Designing a minibinder against the antiterminator LoaP

The starting design is an 81-residue minibinder that lays its first helix across the bacterial antiterminator LoaP, with further contacts from two strands, two loops and a second helix. All structures and outcomes here are computed rather than measured, with each effect judged by comparing predicted interfaces.

Target sequence: MWYVVQTVGGQEKHVLDLINKLVDEELIQESFIPQYEVKKRIQGVWKMRTEVLLPGYIFVITDHPGKLREALRSVPKFTRLLGNNDVFTPLDDQEAAFINAFTQPGHRVVEFSNGVMEGDEIVILNGPLMNQTGLIKKLDRHKRLAYLEMEILGRMKTIKVGLEIVRKKP

Starting binder sequence: MEIILEKKYYRVVKTDDGKTYLEQLENGKWVRSFFNTKREIEVLLEVLVEMAKKFGLQVFDSEEEIEELKEFLKEFKKLIQ

Predicted complex (target, then binder):
């Protein structure tokens, strides 16, 4: 089952590392911080980078949430850091399906997509946005980003994913 | 119950069944770990020291507690070698 641990944005990797130190790896099917690919111009060259998809969100897939909760409760200071007594919130199937639509086990990165404009419509040439153009709410062509909405833990979140719109010659 | 090592904020206890626990003083109460082996307690203490280094007084109540924790880990490691 999928669970979410919430922390302050920017601390996701640290908290994930602490979880993995405290809990036997055989109790966790997968733990991850979803990312997305984005192009950044660095020293005159466009380079692929990754950024956190959902700041402050850590995903843990386990059939042993009770043991994981008890391990984290063995560190009262850790519970203080997270700001609640229940360190795991279950994710519903629709929320998990959204992440699985763009990523896969062992590669929780929303890869960069390329597309073209045909009239007023976006046509995705390659990448995870293929056949998912209806989810795109906004584009930022200068930053090579598409903005999508997803629901997580009962809240609507705007997420960014990498998308470059190239020109298609007739 | 046998107290193996006790300081102001942290202690290690051994129960009648031979299991070893870390207890941490929180709000006037000793909070017992789920972990119950010497190796697990060592890892737990290492995690606590790491948190003290990263977060300091954001998470810990005093410098006294942080300094005790660091010395506690060193003393515990000598005890279980």
């Amino acid at each position: 089952m999928w669970y979410v641990v919430q922390t302050v944005g920017g601390q996701e990797k640290h908290v994930l590392d602490l979880i993995n130190k405290l809990v036997d790896e055989e109790l966790i099917q997968e733990s991850f911080i979803p990312q997305y690919e984005v192009k950044k111009r660095i020293q005159g060259v466009w380079k692929m980078r990754t950024e956190v998809l959902l700041p402050g969100y850590i995903f843990v897939i386990t059939d042993h949430p009770g043991k994981l909760r008890e391990a984290l409760r063995s560190v009262p200071k850790f519970t203080r850091l997270l700001g609640n007594n229940d360190v795991f919130t279950p994710l519903d199937d629709q929320e998990a399906a959204f992440i699985n639509a763009f990523t896969q086990p062992g590669h929780r990165v929303v890869e960069f997509s390329n597309g073209v404009m045909e009239g007023d419509e976006i046509v995705i040439l390659n990448g995870p946005l293929m056949n998912q153009t209806g989810l795109i709410k906004k584009l930022d062509r200068h930053k090579r980003l598409a903005y999508l909405e997803m629901e997580i833990l009962g809240r609507m979140k705007t997420i960014k994913v990498g998308l470059e719109i190239v020109r298609k010659k007739p | 119950m046998e107290i193996i090592l006790e300081k102001k904020y942290y202690r290690v206890v051994k129960t009648d069944d031979g299991k070893t626990y870390l207890e941490q003083l929180e709000n006037g109460k000793w909070v017992r770990s789920f972990f119950n082996t010497k190796r697990e307690i060592e890892v737990l203490l290492e995690v606590l020291v790491e948190m003290a280094k990263k977060f300091g007084l954001q998470v810990f109540d005093s410098e006294e507690e942080i300094e005790e924790l660091k010395e506690f880990l060193k003393e515990f490691k000598k005890l279980i070698q």

Along that helix, the binder's Leu44, Val47, Leu48, Met51 and Phe55 cover a largely nonpolar target surface that includes Leu18, Leu22, Val75, Phe78 and Leu81. The binder's Phe34 and Val59 make backbone hydrogen bonds to target Ser74 and Arg80, respectively, while its acidic side chains pair with target Lys21, Lys77 and Arg80. Each round mutates the incumbent, the best design so far.

1. Q: Binder Ser33 grazes target Ser74, and binder Leu48 rests against target Lys77. What does S33Y+L48D do?

A: Computed binding goes down sharply, and the binder has no reliable placement. Aspartate may be costly to bury in the helix's nonpolar face, though the bulky tyrosine could also contribute. The starting design stays.

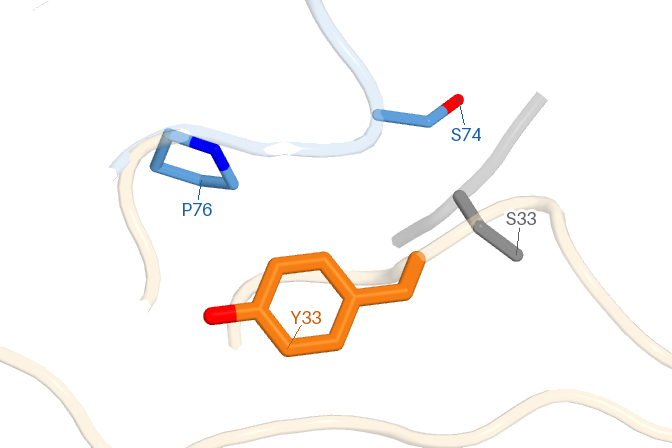
S33Y is overlaid on the earlier pose, with the old side chain gray, the new one orange, and target Ser74 and Pro76 blue. Each close-up shows one of several predicted models, with close polar atoms joined by dashes; some don't hold up in repeat predictions, and the text doesn't count them.

2. Q: Binder Met51 sits among target Leu18, Lys77 and Phe78, while binder Asp61 forms a salt bridge with target Arg80. How does M51D+D61E fare?

A: Predicted affinity decreases greatly, leaving no dependable complex, and the pair is dropped. D61E preserves its charge, so the likelier cause is the acid replacing methionine in greasy surroundings, but neither mutation is tested alone.

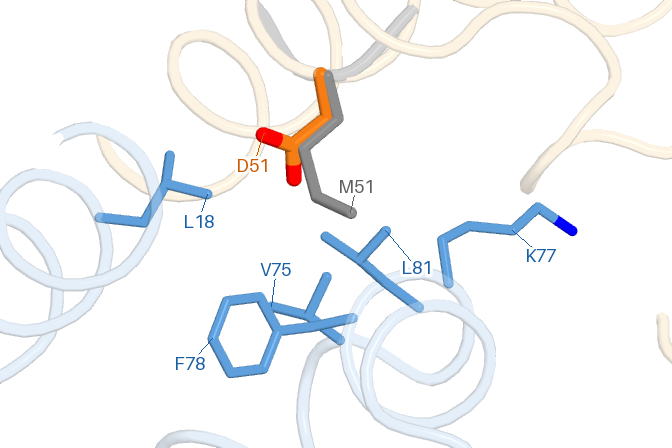
M51D is overlaid on the earlier pose among target Leu18, Val75, Lys77, Phe78 and Leu81.

3. Q: Binder Phe35 touches target Leu22, Ala71 and Ser74, and binder Val59 meets target Lys77 and Leu81 beside its backbone bond. What follows from F35Y+V59Y?

A: The pair is expected to reduce affinity severely, so the incumbent stands. No trustworthy arrangement emerges. A buried hydroxyl at position 35 or crowding at position 59 could be responsible.

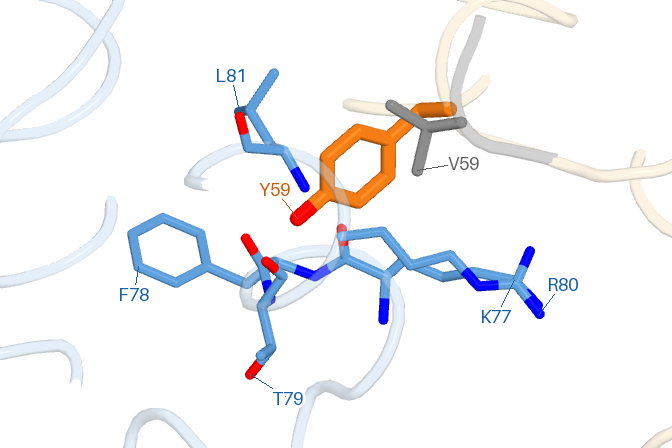
V59Y is superimposed on the earlier pose near target Lys77, Arg80 and Leu81.

4. Q: What about F35Y+L44F, which alters the same phenylalanine along with binder Leu44, a neighbour of target Ser74 and Val75?

A: Predicted binding is greatly reduced, the docking is uncertain, and neither mutation is kept. Suspicion falls on F35Y, shared with the previous round, yet a larger ring at position 44 could be disruptive by itself.

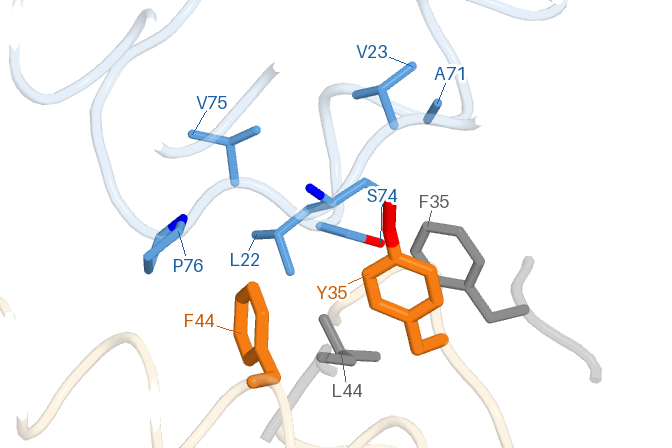
F35Y+L44F is shown with target Leu22, Ala71, Ser74 and Val75.

5. Q: Binder Gln24 hydrogen-bonds to the backbone of target Ser74, and both it and binder Val31 touch target Pro76. What does Q24E+V31K do?

A: Computed binding goes up, making this the incumbent. Binder Glu24 keeps the proline contact and trades the hydrogen bond for a salt bridge to target Lys77, while binder Lys31 only brushes target Arg73. Elsewhere, binder Leu48 gains target Pro76 and binder Asp61 pairs with target Lys77, but binder Glu26 loses its proline contact and both salt bridges. Better placement of negative charge around the target lysine may explain the net gain, though the two mutations are not separated.

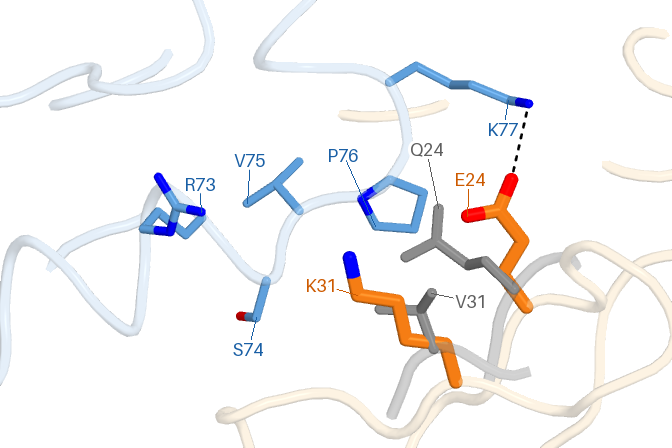
Q24E+V31K is shown with target Arg73, Ser74, Pro76 and Lys77.

6. Q: Binder Ser33 lies just within reach of target Ser74, and binder Glu65 pairs with target Lys77. How does S33L+E65I compare?

A: Predicted affinity decreases steeply, with no settled binding position, and the incumbent remains. Isoleucine cannot make the salt bridge, and leucine may fit the loop poorly.

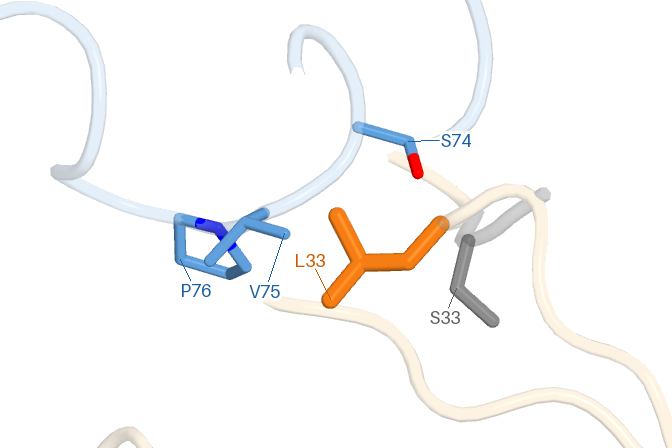
S33L is overlaid on the earlier pose beside target Ser74, Val75 and Pro76.

7. Q: Besides its backbone bond, binder Phe34 touches target Glu70 and Ala71. Binder Glu50 lies against target Leu18 and forms a salt bridge with target Lys21. What happens with F34H+E50Y?

A: Predicted binding is reduced, and the pair is set aside. Binder His34 contacts target Arg73 instead, without the backbone bond, and binder Tyr50 retains only target Leu18. Binder Glu24 and Leu48 also slip off target Pro76. Losing polar anchors at both mutated sites plausibly loosens the fit.

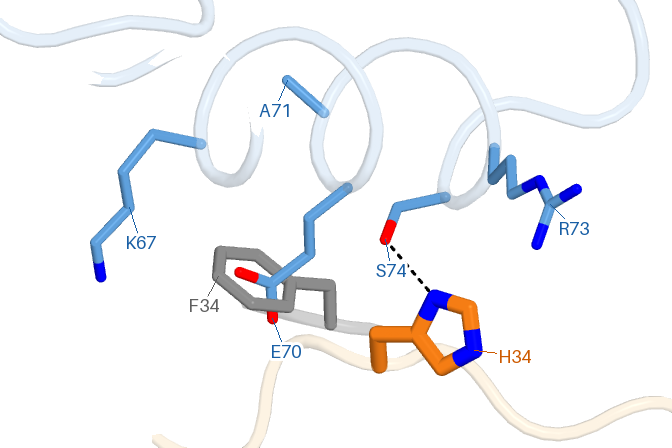
F34H is shown with target Glu70, Ala71, Arg73 and Ser74.

8. Q: Binder Phe55 contacts target Gln11, His14 and Leu81, while binder Val59 touches target Lys77 and bonds through its backbone to target Arg80. What is the effect of F55Q+V59W?

A: Computed binding goes down a long way, so nothing carries forward. The binder cannot be placed with confidence. Glutamine gives up an aromatic surface, and tryptophan may be too large for the loop.

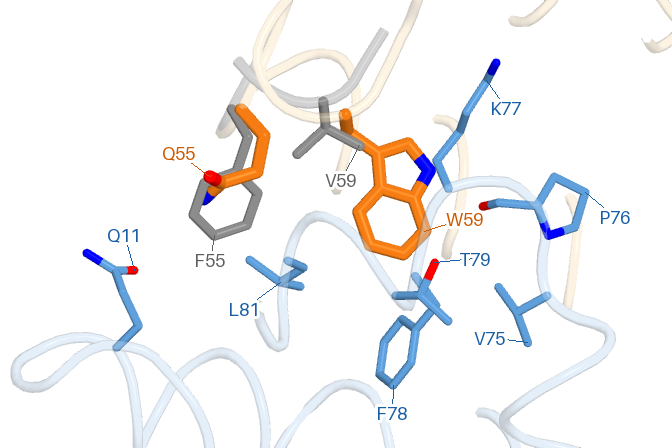
F55Q+V59W is superimposed on the earlier pose near target Gln11, Lys77, Phe78 and Leu81.

9. Q: Binder Leu48 now leans on target Pro76, and binder Glu50 still meets target Leu18 and Lys21. Where does L48H+E50Q lead?

A: This variant is expected to reduce affinity greatly and is discarded. Its docking is unresolved, but a polar ring in the nonpolar face and the loss of a salt bridge are both plausible costs.

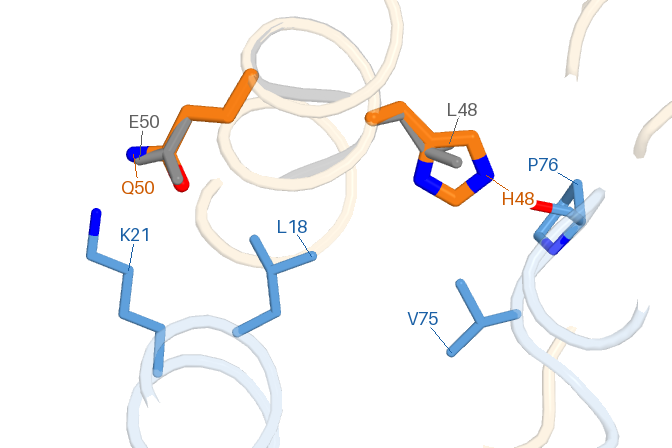
L48H+E50Q is overlaid on the earlier pose with target Leu18, Lys21, Val75 and Pro76.

10. Q: The binder's own Leu22 makes no consistent target contact, and its Lys54 touches target His14. What does L22F+K54L do?

A: Predicted affinity increases, and both mutations join the incumbent. Binder Phe22 reaches target Pro76, while binder Leu54 keeps the histidine contact. Aromatic rings often sit well against proline, and leucine offers a nonpolar surface without a charge to bury, so either could help.

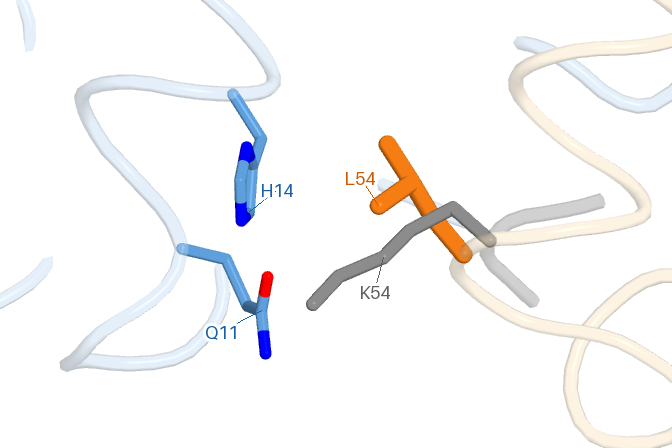
K54L is shown with target Gln11 and His14.

11. Q: Binder Val43 skims target Lys21, and binder Leu44 rests on target Val75. How does V43I+L44F fare?

A: Predicted binding is sharply reduced, leaving the incumbent in place. Binder Ile43 has no lasting contact, while binder Phe44 touches target Leu22 as well as Val75. However, binder Phe22 and Leu48 lose target Pro76, the latter shifting to target Lys77, and binder Phe35 loses target Ala71. The added bulk may wedge neighbouring contacts apart, which would also fit round 4.

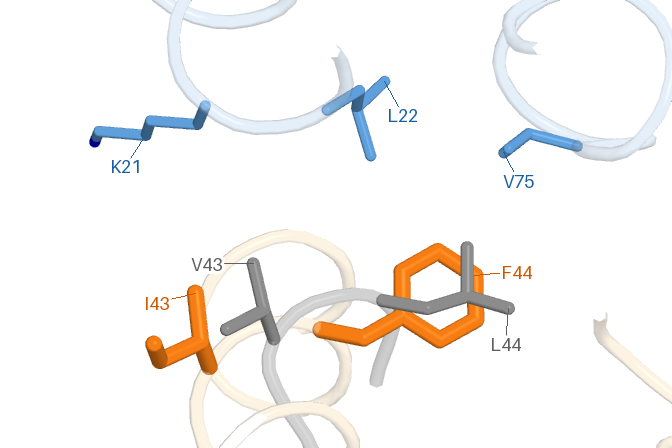
V43I+L44F is shown with target Lys21, Leu22 and Val75.

12. Q: Binder Phe34 still contacts target Glu70, Ala71 and Ser74, whereas binder Glu42 has no regular partner on the target. What comes of F34V+E42K?

A: The pair is expected to enhance affinity and is carried forward. Binder Val34 preserves those contacts, including the backbone bond, and also nestles against target Ser74. Binder Lys42 makes no persistent contact, and binder Phe35 loses target Ala71. A compact side chain may seat the loop better, although the charge reversal could act at a distance.

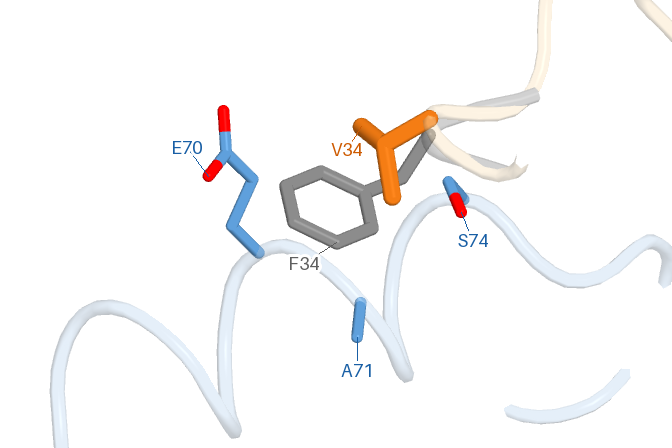
F34V is shown with target Glu70, Ala71 and Ser74.

13. Q: Binder Glu24 touches target Pro76 and pairs with target Lys77, while binder Ser33 lightly contacts target Ser74. What about E24F+S33V?

A: Computed binding goes down heavily, no credible complex forms, and the incumbent holds. Removing the salt bridge is a likely cost. Every Ser33 replacement so far has also fared badly, but always alongside another suspect mutation.

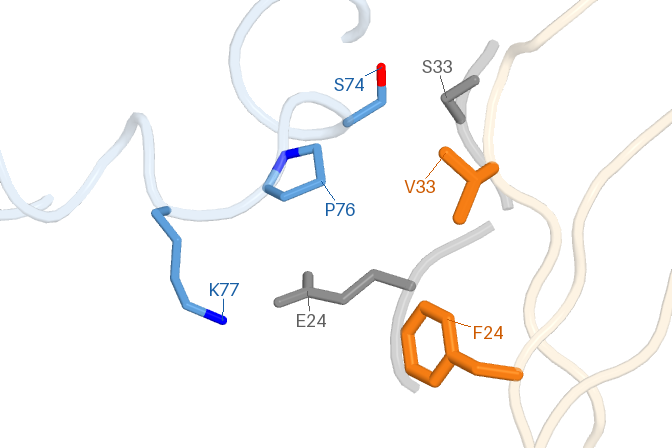
E24F+S33V is overlaid on the earlier pose beside target Ser74, Pro76 and Lys77.

14. Q: Binder Val47 lies against target Lys21 and Leu22, and binder Phe55 against target Gln11 and Leu81. What does V47Y+F55R change?

A: Predicted affinity decreases drastically, and the pair is rejected. With the binder's position uncertain, the reasons are tentative: tyrosine may overfill the valine's space, and arginine brings positive charge toward an already basic site.

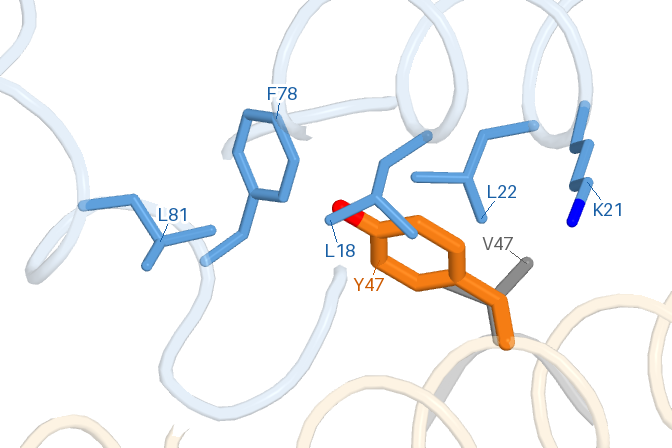
V47Y is superimposed on the earlier pose near target Leu18, Lys21 and Leu22.

15. Q: Binder Phe22 covers target Pro76, and binder Glu65 forms a salt bridge with target Lys77. How does F22E+E65W compare?

A: Predicted binding is much reduced, without a well-defined docking, so neither mutation stays. The variant removes both a ring beside the proline and an acid beside the lysine, and either loss could matter.

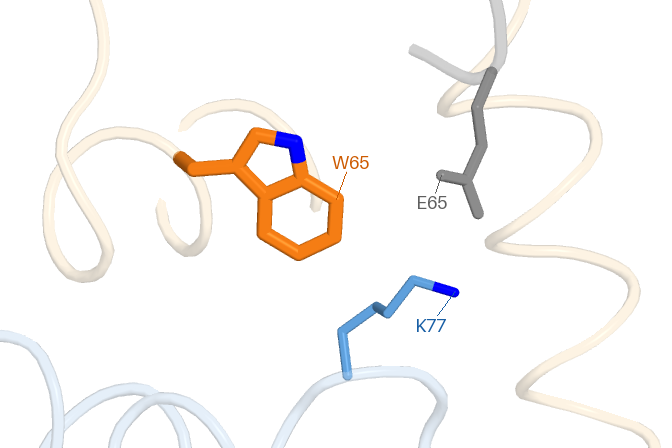
E65W is overlaid on the earlier pose next to target Lys77.

16. Q: Binder Glu24 engages target Pro76 and Lys77, and binder Val34 meets target Glu70, Ala71 and Ser74. What happens with E24Q+V34N?

A: Computed binding goes down, and the incumbent is retained. Binder Gln24 keeps the proline contact but lacks the salt bridge. Binder Asn34 holds on to target Ser74 and hydrogen-bonds to the backbone of target Glu70, yet loses target Ala71. The new bond apparently does not repay the lost charge pairing and nonpolar contact.

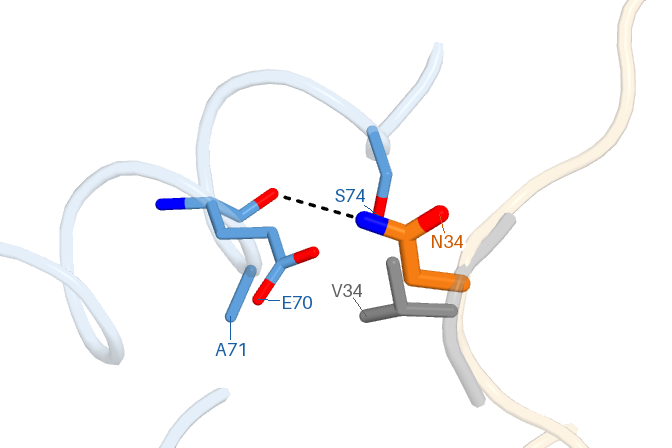
V34N is shown with target Glu70, Ala71 and Ser74.

The best design overall comes from round 12 and carries L22F+Q24E+V31K+F34V+E42K+K54L. Its predicted binding is greatly improved over the start, and its interface is modelled with confidence.

Final binder sequence: MEIILEKKYYRVVKTDDGKTYFEELENGKWKRSVFNTKREIKVLLEVLVEMAKLFGLQVFDSEEEIEELKEFLKEFKKLIQ

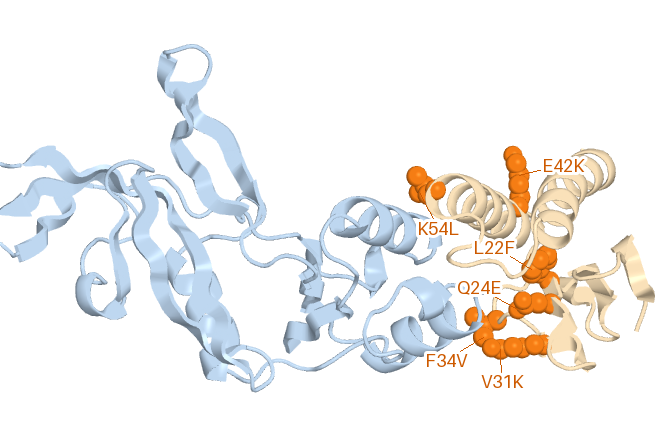
The whole final complex shows the target in pale blue and the binder in pale orange, with side chains that differ from the start as orange spheres.

Because the mutations come in pairs, what LoaP wants at any single position remains an inference. The predictions favor a nonpolar helix face on the binder, with Leu44, Val47, Leu48, Met51, Leu54 and Phe55 covering target His14, Leu18, Leu22, Val75, Pro76, Phe78 and Leu81. Around it, they favor aromatic rings at binder positions 22 and 35, and compact valines at 34 and 59, where the backbone bonds to target Ser74 and Arg80.

They also favor acids facing the target's basic residues. Binder Glu24, Asp61 and Glu65 surround target Lys77, with Asp61 also reaching target Arg80, and binder Glu50 pairs with target Lys21. The changes to avoid, as modelled, are removing those acids, putting polar or charged groups at binder positions 48, 51 or 55, and adding bulk at 33, 35, 44, 47 or 59.